The starting design is a nanobody that lies across helices and loops of a HEPN domain-containing protein from the Patescibacteria group, using all three CDRs and part of its framework. Every structure and binding effect described here is predicted by computation, not measured.

Target sequence: MEEYKLWLKKTREDLRWTKHNLEVKEYSGTCFSAQQAVEKSLKAYLLFKGKSLRKTHDVIALLKDCIEVDDSFEELEDMIEVLFPYYATTRYPFGDELFTFSKMRAKKAYSAASKIVKFVEEKI

Starting nanobody, numbered sequentially rather than by an antibody scheme: QLQLVESGGGLVQAGGSMRLSCAASRNIRYDIIGWHRQAPGKQRELVAKIVVDLTGYADSVKGRFTISRDNTKNTVYLQMNSLKVEDTAVYYCAAFDVRTDETYWGQGTQVTVSS

Here is the predicted structure of the unmutated complex.
Amino acid sequence: MEEYKLWLKKTREDLRWTKHNLEVKEYSGTCFSAQQAVEKSLKAYLLFKGKSLRKTHDVIALLKDCIEVDDSFEELEDMIEVLFPYYATTRYPFGDELFTFSKMRAKKAYSAASKIVKFVEEKI
Amino acid sequence: QLQLVESGGGLVQAGGSMRLSCAASRNIRYDIIGWHRQAPGKQRELVAKIVVDLTGYADSVKGRFTISRDNTKNTVYLQMNSLKVEDTAVYYCAAFDVRTDETYWGQGTQVTVSS
């Protein structure tokens, strides 16, 4: 199986986890899985286009890489900003998890991730 | 390099309010910003943090303190209401640059709550 197809498979798995977490009211998990699905989908696109992968979780940086290949990805900027904080919260070196994740935020994260993944799949 | 300058500290009576400011030398929209405090003889503790519009608070201040940011001024605020004597501490602003993994600290501002 080509490497980009493995990343798409993992993308679909993360989207299923995102939906499941939302259904069981695990809102922090919903936001995190949504970010992970999008990160993997952008990586899959870059691999599909023959680019090497950065070792990053920064979806803003990944989106910029995609825009350099196809500028229609600029449409995704606002949705990518919604998802950016959800990995970043795990990297702050001080204190335990203190961030509060609402149902509304989780729903928005799932909606954004679903739209972005669909967009990426249509370009592959 | 990122420079952070705290301001707004001082003396306040218990039950009062105070707003701290943390001014950054560059755009901090995507940095994780935290307010920390250190009381005499105690370890520094996280009080509140913000990334983009996502916020979090220590249990000891939840409902009393609010963190916010004004990206046009590269400034993060800590609004402290219903202040207690145990809130007396030096308050520090910290920024974590998620792209470089570097942490920056301000010099601190003293908050003293009198009974």

The binder's CDR2 covers target P85, Y86 and F99, while its CDR3 and framework close around target Y92, P93 and F94. Binder R29, D53, R99 and D101 form salt bridges with target E81, R105, D58 and R91, respectively. All replacements are in the binder, and each design is compared with the incumbent, the best design up to that point.

Y57->F with A58->G, in CDR2, leaves predicted binding about the same. Both positions graze target L98 before and target E97 afterward, so the deleted hydroxyl and methyl groups seem to contribute little.

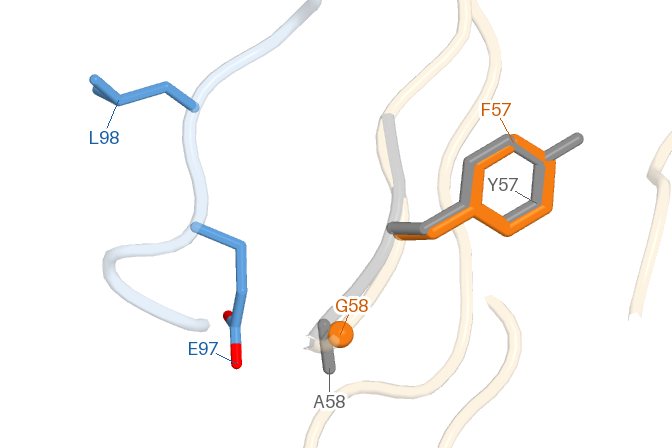
Y57->F and A58->G beside target E97 and L98, with old side chains gray, new ones orange and target residues blue. The close-ups each come from a single predicted structure, whose polar contacts are dashed; only those that persist from model to model count as bonds in the text.

G56->R, also in CDR2, gives a predicted loss. Glycine only brushes target L98 and F99, whereas arginine lies against both, forms a salt bridge with target E97 and hydrogen-bonds to the L98 backbone. Binder D59 also ends up near E97, and repulsion between these acids may offset the added contacts.

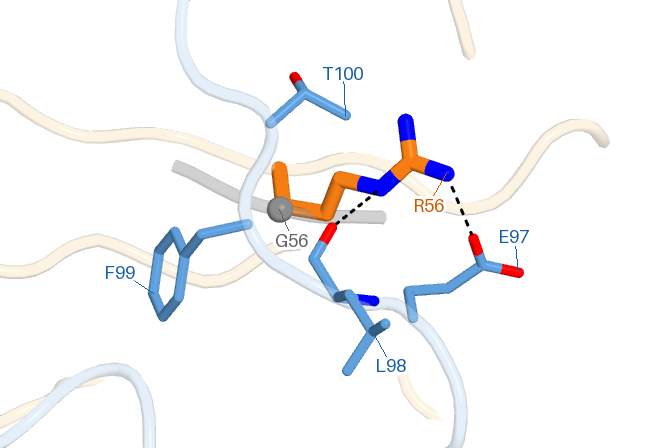
G56->R with target E97, L98, F99 and T100.

I32->T in CDR1 makes no appreciable difference to the prediction. Threonine rests on target Y92 as isoleucine does, suggesting that a smaller, more polar branched side chain can serve here.

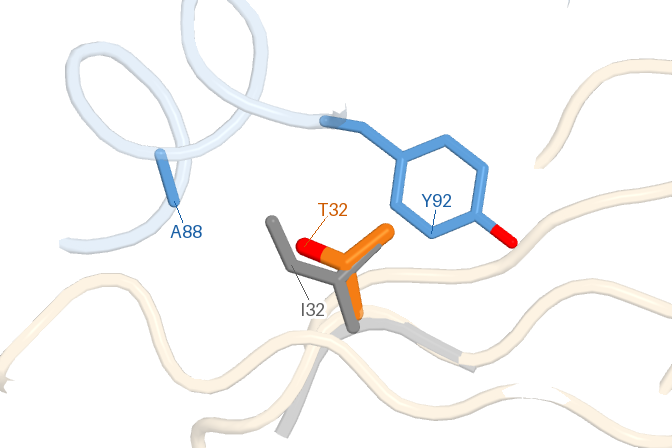
I32->T near target A88 and Y92.

Combining R29->F in CDR1 with F96->Y in CDR3 brings a predicted loss. Position 29 gives up its salt bridge with target E81. Where F96 fits against target R91, Y92 and P93, tyrosine only skims Y92, perhaps because the site accommodates its hydroxyl poorly.

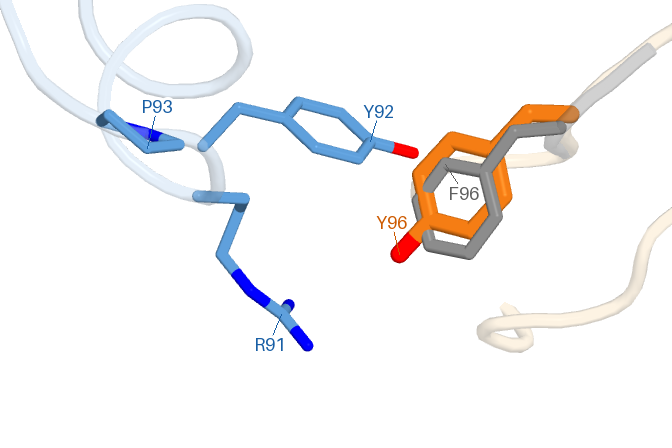
F96->Y with target R91, Y92 and P93.

With R29->Y alone, predicted binding holds steady. The salt bridge to target E81 again dwindles to a glancing contact, so it appears dispensable. That points to F96->Y as the likelier cause of the preceding loss.

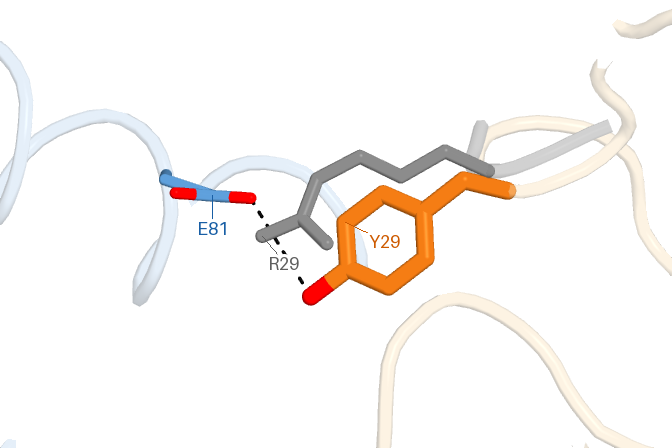
R29->Y beside target E81.

V52->A in CDR2 with F96->V in CDR3 produces a large predicted loss. In the incumbent, V52 sits on target P85 and F96 on target R91 through P93. Both replacements remove nonpolar surface, but the complex cannot be modelled reliably, so there are no new contacts to interpret.

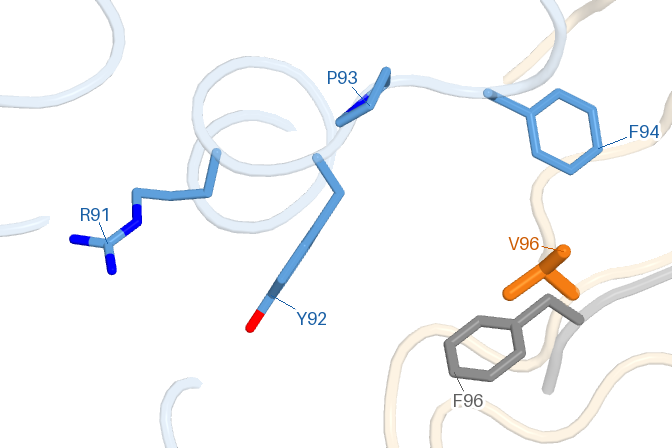
F96->V, from the design with V52->A, and target R91 through F94.

For G56->M in CDR2 with V98->Q in CDR3, the result is a predicted loss. Methionine settles against target E97 and F99, while glutamine keeps valine's contact with target F84 and adds A88. These added contacts do not explain the loss, though both designs that replace G56 fare worse, hinting that glycine's small size or backbone freedom matters.

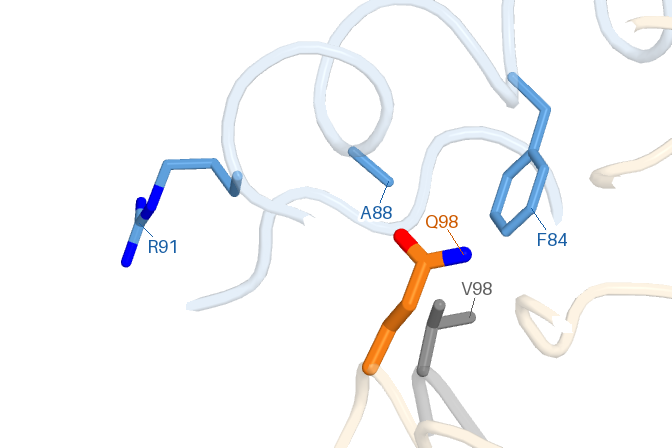
V98->Q with target F84, A88 and R91.

D53->E in CDR2 and T103->Y in CDR3 together cause a large predicted loss. Beforehand, D53 pairs with target R105 and T103 touches target F94; afterward, the binder's placement is uncertain. The longer acid or the bulky ring could be disrupting the fit.

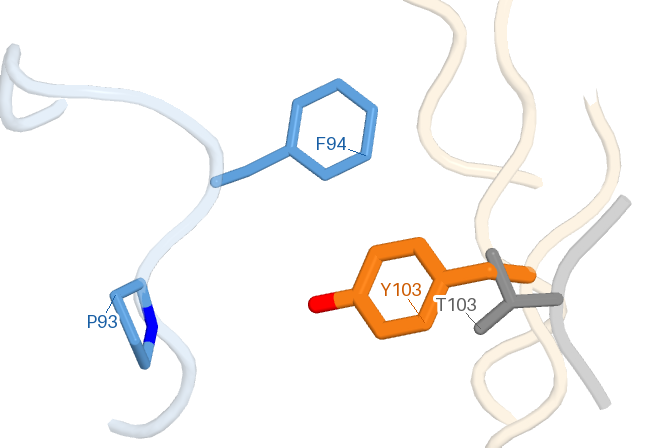
T103->Y with target P93 and F94.

Pairing R29->F with F96->V yields a predicted loss. The bridge to target E81 disappears, and valine meets target Y92 and F94 but loses R91 and P93. As with tyrosine at 96, the missing contact across that stretch is a plausible cause.

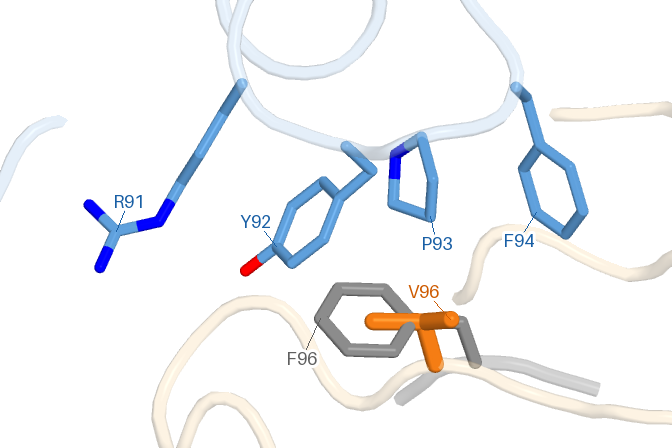
F96->V, from the design with R29->F, and target R91 through F94.

V51->I with L54->W, both in CDR2, gives a predicted gain, and this design replaces the starting one as incumbent. Isoleucine keeps target P85 and F99 and, with its extra carbon, reaches F84. Tryptophan retains leucine's partners, adds target P85, T89 and T100, and hydrogen-bonds to the T100 backbone. Fuller coverage of this largely nonpolar patch may be the reason, though this design cannot separate the two replacements.

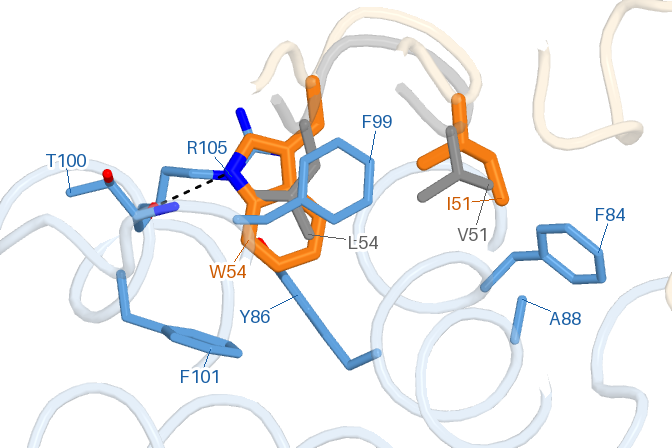
V51->I and L54->W among target F84, Y86, F99, T100, F101 and R105.

Y30->R in CDR1 with V52->Y in CDR2 is predicted to bind about as well as the incumbent. Arginine stays against target I60 and F84 and trades a hydrogen bond to E81 for a salt bridge. Tyrosine at 52 reaches target F84 as well as P85, without evident benefit.

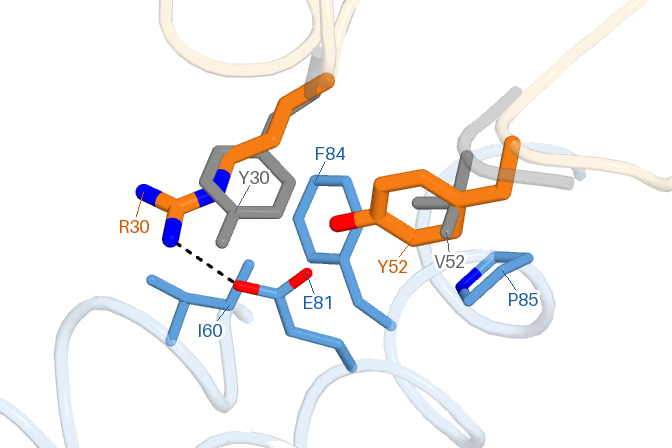
Y30->R and V52->Y with target I60, E81, F84 and P85.

I50->V in CDR2 and D101->N in CDR3 leave the prediction essentially unchanged. Either side chain at 50 makes only marginal contact with target F99. Neutral asparagine loses the salt bridge to target R91, so this charge pair also appears unnecessary.

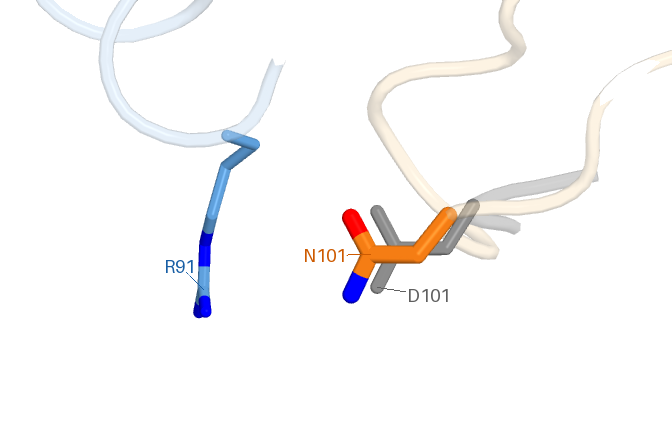
D101->N beside target R91.

With Y30->F and I50->V, predicted binding again stays level. Phenylalanine preserves the ring's contacts with target I60, E81 and F84 but cannot hydrogen-bond to E81, while position 50 remains peripheral. Covering this surface seems to matter more than the hydroxyl does.

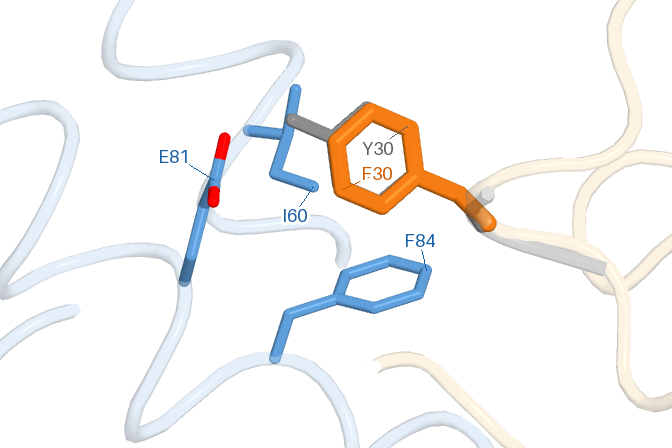
Y30->F against target I60, E81 and F84.

K49->L in CDR2 delivers a predicted gain and joins I51 and W54 in the incumbent. Leucine contacts the same target residues as lysine: Y92, L98 and F99. These are aromatic or aliphatic, so the benefit probably comes from keeping the packing while removing a charge from hydrophobic surroundings.

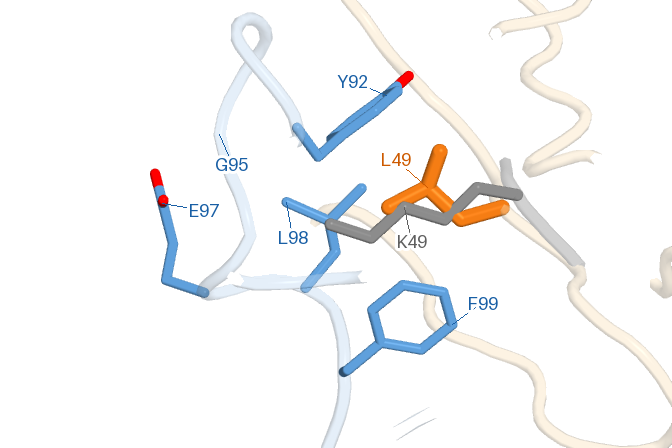
K49->L among target Y92, G95, E97, L98 and F99.

D53->P in CDR2 with F96->R in CDR3 leads to a large predicted loss, and no dependable bound structure emerges. Proline removes the acid that pairs with target R105 and constrains the backbone. Arginine would put a positive charge where F96 meets target R91. Either could be responsible.

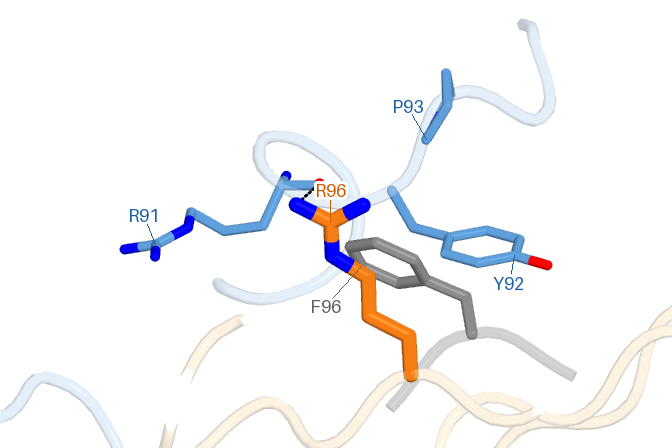
F96->R with target R91, Y92 and P93.

Y30->R with the reversion W54->L has little net effect on predicted binding. Arginine again bridges to target E81. Leucine gives up tryptophan's contacts with target P85, T89 and T100, but backbone hydrogen bonds appear between binder D53 and target R105 and between binder T55 and target T100. These may compensate for the missing ring.

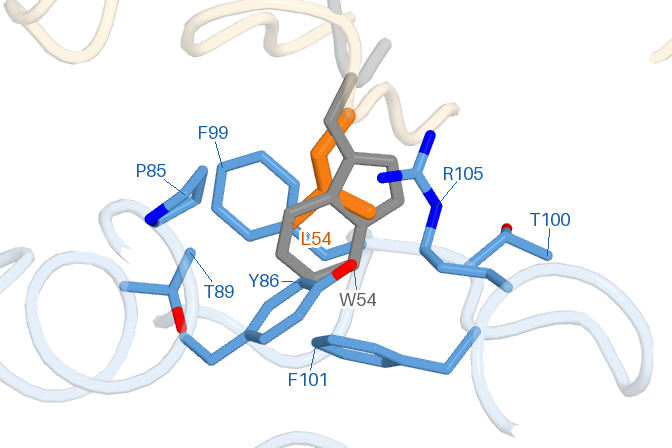
W54->L, from the design with Y30->R, among target P85, Y86, T89, F99, T100 and R105.

W54->L with D101->Q in CDR3 gives a predicted gain, and both replacements are kept. Leucine loses target T89 and T100 but holds P85, Y86, F99, F101 and R105. The backbone hydrogen bonds of binder D53 and T55 appear again, and binder V52 reaches target E81. Glutamine gives up the salt bridge and only grazes target R91. Since the reversion brings no gain alongside Y30->R, glutamine may contribute, but it is never tested alone. Charge removal is an incomplete explanation, because the design with D101->N shows no gain.

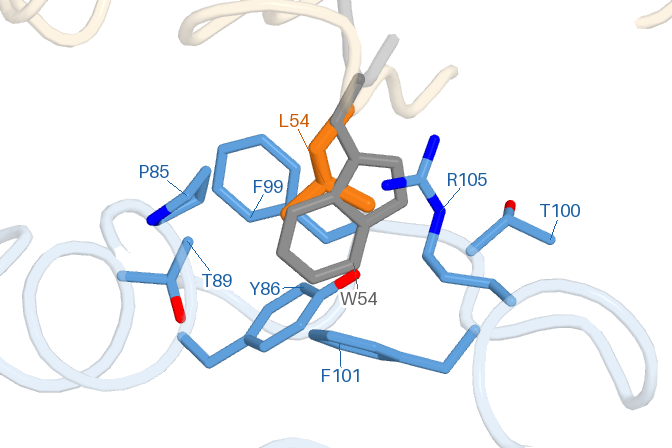
W54->L, from the design with D101->Q, among target P85, Y86, F99, T100, F101 and R105.

This incumbent is the best design overall, with a confidently modelled interface and a large predicted gain over the start. It carries K49->L, V51->I and D101->Q, with position 54 back at its original leucine.

Final sequence: QLQLVESGGGLVQAGGSMRLSCAASRNIRYDIIGWHRQAPGKQRELVALIIVDLTGYADSVKGRFTISRDNTKNTVYLQMNSLKVEDTAVYYCAAFDVRTQETYWGQGTQVTVSS

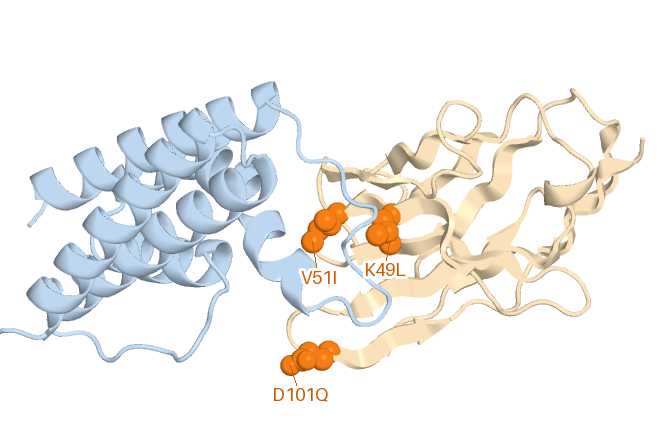
The final complex, with the target pale blue, the binder pale orange and the side chains from K49->L, V51->I and D101->Q as orange spheres.

The predictions favor a binder that meets this target's aromatic and aliphatic surface with nonpolar side chains. The clearest case is leucine rather than lysine at binder position 49, against target Y92 and F99. The favored designs also have isoleucine at 51, over target F84, P85 and F99, and leucine or tryptophan at 54, over target Y86, F99 and F101. They retain phenylalanine at 96 against target R91 through P93. Binder position 30 accepts tyrosine, phenylalanine or arginine, each able to cover target I60 and F84. The salt bridges from binder 29 and 101 appear optional, and neutral glutamine suits 101.

The predictions argue against tyrosine, valine or arginine at binder 96 and against long side chains in place of G56. They also favor keeping binder D53 paired with target R105 and a small threonine at 103 beside target F94, although the evidence for 53, 96 and 103 comes entirely from paired replacements.